# Interface mutations in a minibinder against an AsnC/Lrp domain protein

## The starting design and its site

The starting design was an 84-residue helical minibinder, modelled against the transcription regulator AsnC/Lrp ligand binding domain-containing protein.

Target sequence: MKNVREMKEMLEVLEHDPGILPNDLAVMLGIDVEEVTKDIRELENNGIIRGYRTIVDWDAVGEEYVYAVIELNVALEDRRGYDAVAERIAGFPEVLSVRLISGDYDLSLTVRGKSMKEVAFFVAEKIAPLEQIHGTATHFVLKTYKENGAILFDEKKPERLSITP

Starting binder sequence: LSRAGNIKRAAGAILANLPGMSYDEAEEFIKNFVDEHRDYLSDDQQKEVIDVMVDLHEKKLNGELTAEEQIDQAFDFMKEIAKQ

This is the structural model for those sequences.
Amino acid sequence: MKNVREMKEMLEVLEHDPGILPNDLAVMLGIDVEEVTKDIRELENNGIIRGYRTIVDWDAVGEEYVYAVIELNVALEDRRGYDAVAERIAGFPEVLSVRLISGDYDLSLTVRGKSMKEVAFFVAEKIAPLEQIHGTATHFVLKTYKENGAILFDEKKPERLSITP
Amino acid sequence: LSRAGNIKRAAGAILANLPGMSYDEAEEFIKNFVDEHRDYLSDDQQKEVIDVMVDLHEKKLNGELTAEEQIDQAFDFMKEIAKQ
């Protein structure tokens, strides 16, 4: 990979179309396909590419997962402590994202469970007892219209959306 | 959503927000939440929901119920409200 601009262009294409054929990507960037493969592998090995996720319409599969957004207030002596509690929370398999946010809350989580009961129990048993947590607000997701660039409503003719690896 | 679906959703929202609340905090939260969602409940049902949900949380706080028991009993109660 020869420069930062070329790396950014490759990453932008991969982020939008992770299924792009290496030959097509090589043509777009004006480099050899062998160089594309090497560059992608290097970006994976050095952690610039952290992974790939398939966006699944679970409703279409017939699996009724329940999603919730949970906002947290965190009691800290200084701001350095957010990383520790956020990393601990990120370790729970129910948690799909953890974000430090501006506004009235400090952390925003997205969680998934098999039922509203399971999500409520997760908050009560795993989140609320943490000593650093002194406020929670939970909002159940009623419907997801778009996820990481993938449209999840079906009023349009079928078009394959290539927004994940 | 149906009336029954909205009542189940309300139960989930209440129970997912109660952890960590004192008796007074829970009572205020439950009262405000029920008032905001009153279109699905009669005046008598609103009072009954508040009384039951507050009582279940008090029992959880004093160790008479686990969190799971509080949640299960609250959902069972709200199912009965939905049938009325």

All structures and outcomes described here were computational predictions, and none was tested by experiment.

The binder met the target through helix 1, the loop after it, and helix 4. On helix 1, R9 rested against target L142, while A16 lay against target A120, T138 and F140 and hydrogen-bonded to T138 through its backbone. Binder N17 contacted target A137 and T138 and formed a hydrogen bond to the T138 backbone. In the loop, P19 sat on target V123 and A124.

On helix 4, E68 leaned on target F121, and I71 covered target K117, A120 and F121. Target K117 also formed a salt bridge with binder D72 and lay against binder F75. Each trial mutated the best design available at that point, termed the baseline, and was judged against it.

## Helix 4 at target K117

Trial 1 introduced D72K, replacing the binder aspartate that was paired with target K117. The variant was predicted to underperform the baseline and was set aside. It could not be placed reliably on the target, so its contacts were unknown. The likely cause was charge reversal, which would remove the salt bridge and bring two positive side chains together.

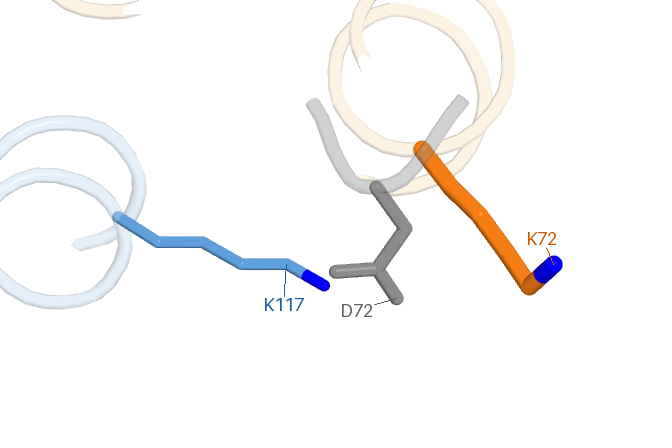
Binder mutation D72K is shown beside target K117, with the old side chain in gray, the new one in orange and the target in blue. Each close-up shows one of several predicted models, with close polar atoms joined by dashes; some don't hold up in repeat predictions, and the text doesn't count them.

## Helix 1 and the adjoining loop

Trial 2 made G12F/L15Y in helix 1. Binder G12 had only grazed target M116 and F140, and L15 had made marginal contact with target A120. The pair weakened predicted binding and was dropped. No dependable bound arrangement emerged. Light contact need not mean spare room, and the aromatic rings may have crowded the interface, although neither mutation was examined alone.

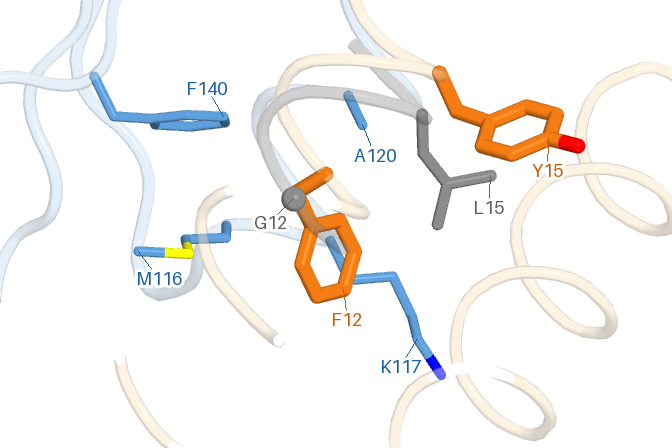
Binder mutations G12F/L15Y are shown with target M116, K117, A120 and F140.

Trial 3 combined K8I/P19I. Binder K8 had brushed target M116, whereas P19 had rested on target V123 and A124. The change decreased the binder's computed affinity, and the starting design remained the baseline. The variant's position on the target was uncertain. Proline restricts the backbone, so its removal may have relaxed a useful loop shape, but a contribution from K8I could not be excluded.

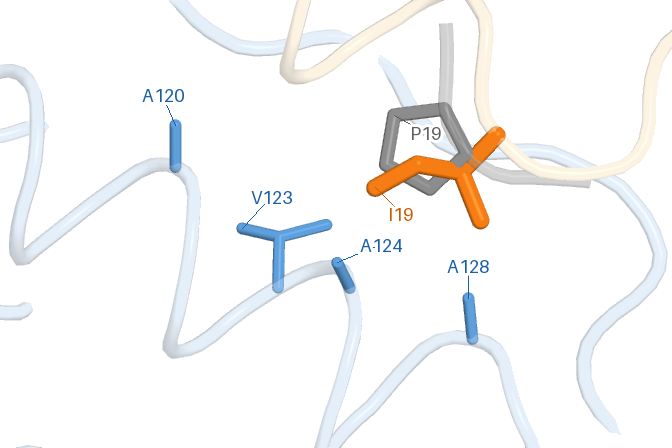
Binder mutation P19I is shown with target A120, V123, A124 and A128.

Trial 4 made K8N alone, at the binder lysine that skimmed target M116. The mutation left the predicted hold on the target tighter than that of the baseline and was carried forward. N8 touched M116 as lightly as the lysine had, so the contacts did not explain the gain.

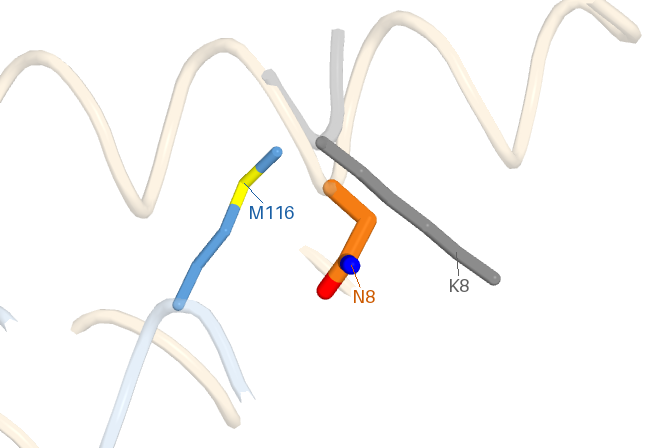
Binder mutation K8N is shown next to target M116.

Trial 5 introduced P19L at the loop proline that lay against the target helix around A124. With P19L, the modelled hold on the target loosened greatly, and proline was retained. No well-defined complex was obtained. This single mutation showed that another hydrophobic side chain was not necessarily an adequate substitute, suggesting that the compact ring or backbone constraint of proline mattered.

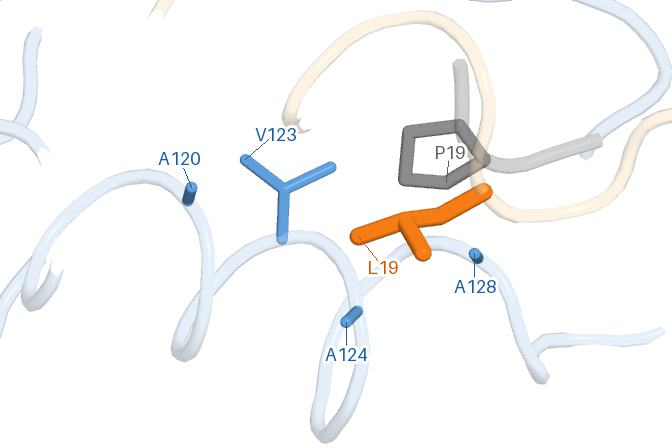
Binder mutation P19L is shown with target A120, V123, A124 and A128.

## Contacts around target F121 and F140

Trial 6 paired mutations in helices 1 and 4, A13T/E68V. Binder A13 had made glancing contact with target F140, and E68 had leaned on target F121. The pair strongly favored binding in the prediction, making K8N/A13T/E68V the baseline. T13 still only grazed F140, while V68 contacted both F121 and target E125. Valine plausibly suited the aromatic surface and removed a negative charge from the vicinity of E125. The gain could not, however, be assigned to either mutation separately.

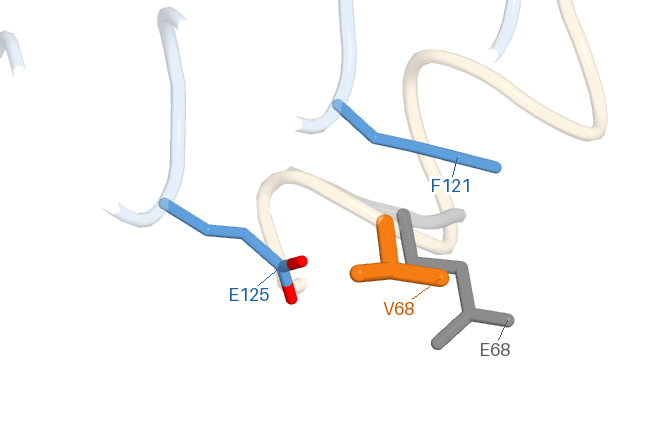
Binder mutation E68V is shown with target F121 and E125.

Trial 7 made L15D/A16G. Binder L15 had lain just within reach of target A120, while A16 had nestled against target A120, T138 and F140, with its backbone hydrogen-bonded to T138. The variant was predicted to fall far short of the baseline and was not kept. Its binding mode was unresolved. Glycine would remove the methyl group that filled this site and make the helix more flexible, and aspartate would put a charge near a nonpolar surface. Either could have contributed.

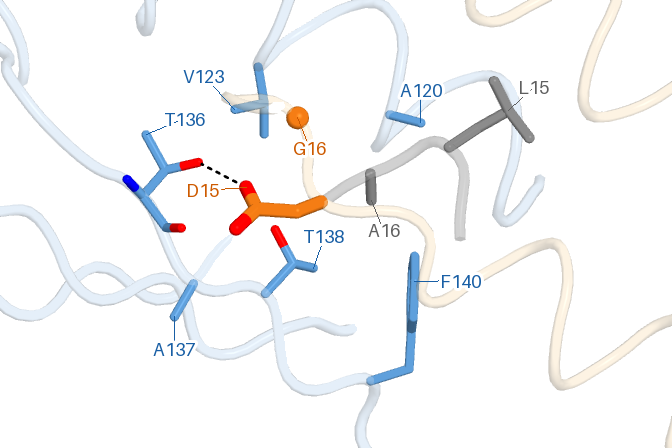
Binder mutations L15D/A16G are shown with target A120, V123, T136, A137, T138 and F140.

Trial 8 changed the same binder positions with L15F/A16L, replacing the leucine near target A120 and the alanine seated on target A120, T138 and F140. These mutations greatly weakened computed binding and were discarded. The model gave no trustworthy placement. Leucine may have been too large for the space around position 16, pushing the backbone away from T138. Together with trial 7, this suggested a close fit for alanine, although L15 had also changed both times.

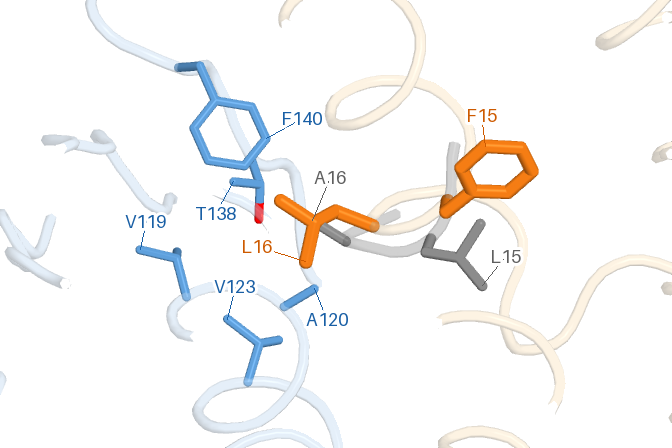
Binder mutations L15F/A16L are shown with target V119, A120, V123, T138 and F140.

## The loop at target A124

Trial 9 combined T13V/P19Q. In the baseline, binder T13 lightly touched target F140 and P19 sat on target A124. The change lowered predicted affinity and was not adopted. V13 now pressed against F140, and Q19 contacted target V123 and A124, but binder A16 lost both its backbone hydrogen bond to T138 and its packing against F140. One or both mutations may have shifted helix 1, gaining local contact at the expense of more valuable interactions nearby.

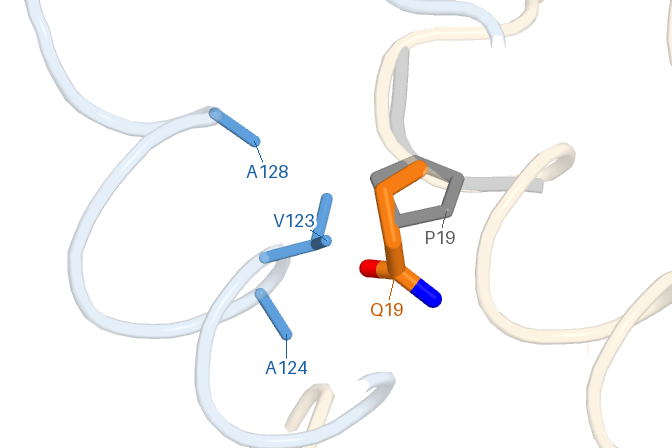
Binder mutation P19Q is shown with target V123, A124 and A128.

Trial 10 made P19D, again replacing the proline on target A124. This left the predicted hold far looser than that of the baseline, which stayed in place. The new contacts could not be established. A carboxylate would be costly to bury against a nonpolar patch, but nonpolar and neutral polar replacements had also appeared in poorer variants. Loss of proline's shape and rigidity was the simplest explanation common to all of them.

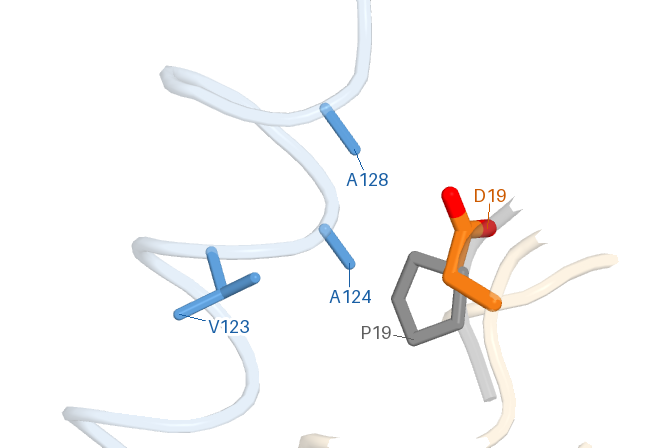
Binder mutation P19D is shown with target V123, A124 and A128.

## Helix 4 along the target helix

Trial 11 introduced I71D at the binder isoleucine that covered target A120 and F121 in the baseline. With I71D, the computed hold loosened sharply, and isoleucine was kept. The variant had no reliable docked position. Aspartate probably removed hydrophobic packing while placing a charge where it would be poorly solvated.

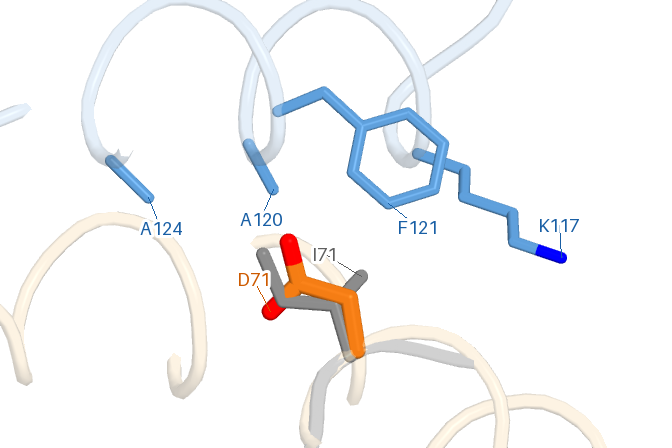
Binder mutation I71D is shown with target K117, A120, F121 and A124, with the variant superimposed on the earlier design's pose.

Trial 12 made A67L/F75Y. Binder A67 had skimmed target A124, and F75 had lain against target K117. The pair was predicted to disfavor binding strongly and was dropped. No clear bound structure resulted. Leucine may have crowded the target helix, or the tyrosine hydroxyl may have been buried without a partner, and the trial did not separate these possibilities.

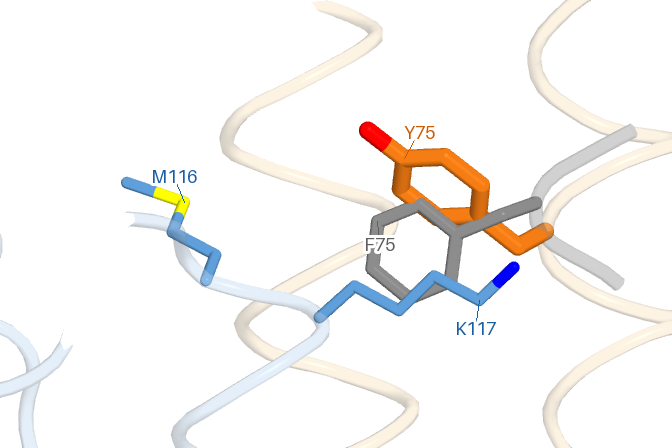
Binder mutation F75Y is shown with target M116 and K117.

Trial 13 made A67K alone, at the alanine bordering target A124. The variant underperformed the baseline by a wide predicted margin and was set aside. Its contacts could not be assigned. Both leucine and lysine are much larger than alanine, so limited space at position 67 would fit both trials, without establishing whether F75Y was tolerated.

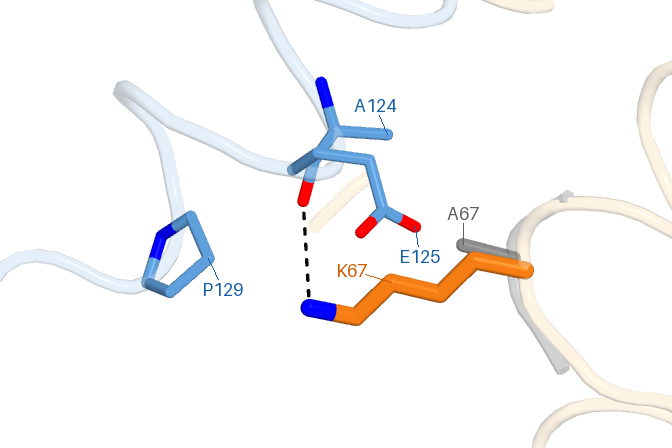
Binder mutation A67K is shown with target A124, E125 and P129.

Trial 14 introduced D72F at the binder's salt-bridge partner for target K117. The mutation markedly weakened modelled binding, and aspartate was retained. The geometry of the complex was uncertain. Because both a positive and an aromatic replacement had fared poorly, loss of the salt bridge offered a more general explanation than the repulsion proposed for D72K.

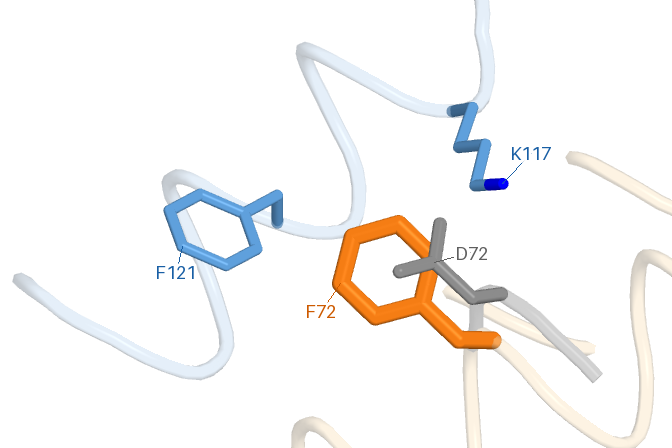
Binder mutation D72F is shown with target K117 and F121.

Trial 15 made V68R, replacing the valine that contacted target F121 and E125. The change increased the binder's predicted affinity and entered the baseline. R68 preserved the packing on F121 and formed a salt bridge with E125. Arginine probably suited this mixed surface because it can lie along an aromatic ring while its charged tip reaches a carboxylate.

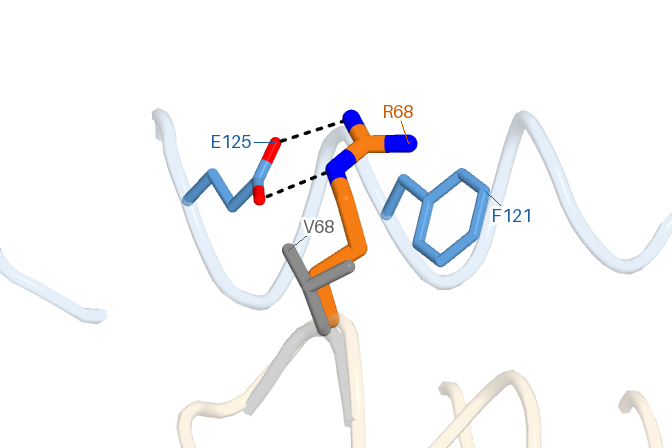
Binder mutation V68R is shown with target F121 and E125.

## Helix 1 at target M116 and L142

Trial 16 combined R9L/F33V. In the baseline, binder R9 rested on target M116 and L142, while F33 in helix 2 had no persistent contact with the target. The pair left the predicted hold tighter and was carried forward. L9 kept both contacts and also engaged target F140, whereas V33 still made no consistent contact. Leucine plausibly matched this hydrophobic patch better than arginine, although an indirect effect of F33V on the binder's fold remained possible.

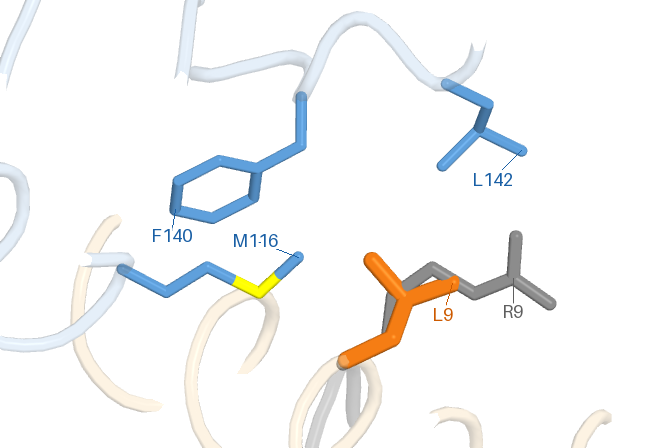
Binder mutation R9L is shown with target M116, F140 and L142.

## The interface as a whole

The best design carried K8N/R9L/A13T/F33V/E68R relative to the start. It was predicted to bind far better than the starting design, and its interface was modelled with confidence.

Final binder sequence: LSRAGNINLAAGTILANLPGMSYDEAEEFIKNVVDEHRDYLSDDQQKEVIDVMVDLHEKKLNGELTAREQIDQAFDFMKEIAKQ

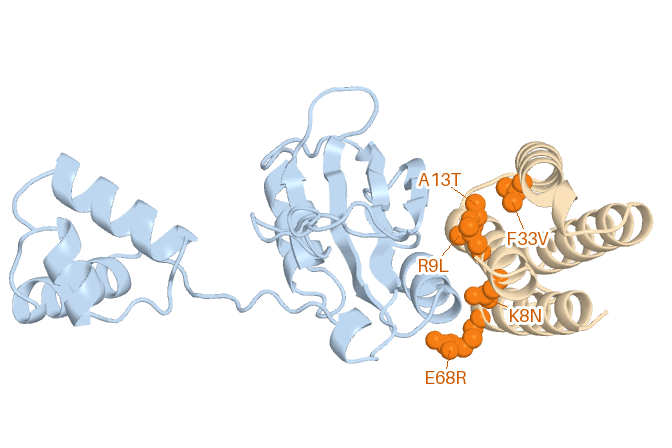
The final complex is shown with the target in pale blue, the binder in pale orange and the side chains that differ from the start as orange spheres.

The predictions favored a closely fitted nonpolar interface flanked by complementary charges. On binder helix 1, this meant leucine at position 9 against target M116, F140 and L142, and a small alanine at position 16, with the hydrogen bonds from A16 and N17 to target T138 preserved. The preferences at positions 9 and 16 rested on paired mutations, and N17 was never varied. In the loop, designs with proline at position 19 outranked every variant that replaced it.

On helix 4, the predictions favored hydrophobic I71 over target A120 and F121, acidic D72 opposite target K117, and basic R68 across target F121 and E125, with aromatic F75 retained against target M116 and K117. They argued against adding bulk at binder position 67, placing aspartate at 19 or 71, and giving up the salt bridge at 72. Less directly, they also disfavored larger side chains around positions 12, 15 and 16, where helix 1 appeared to need a close approach to the target.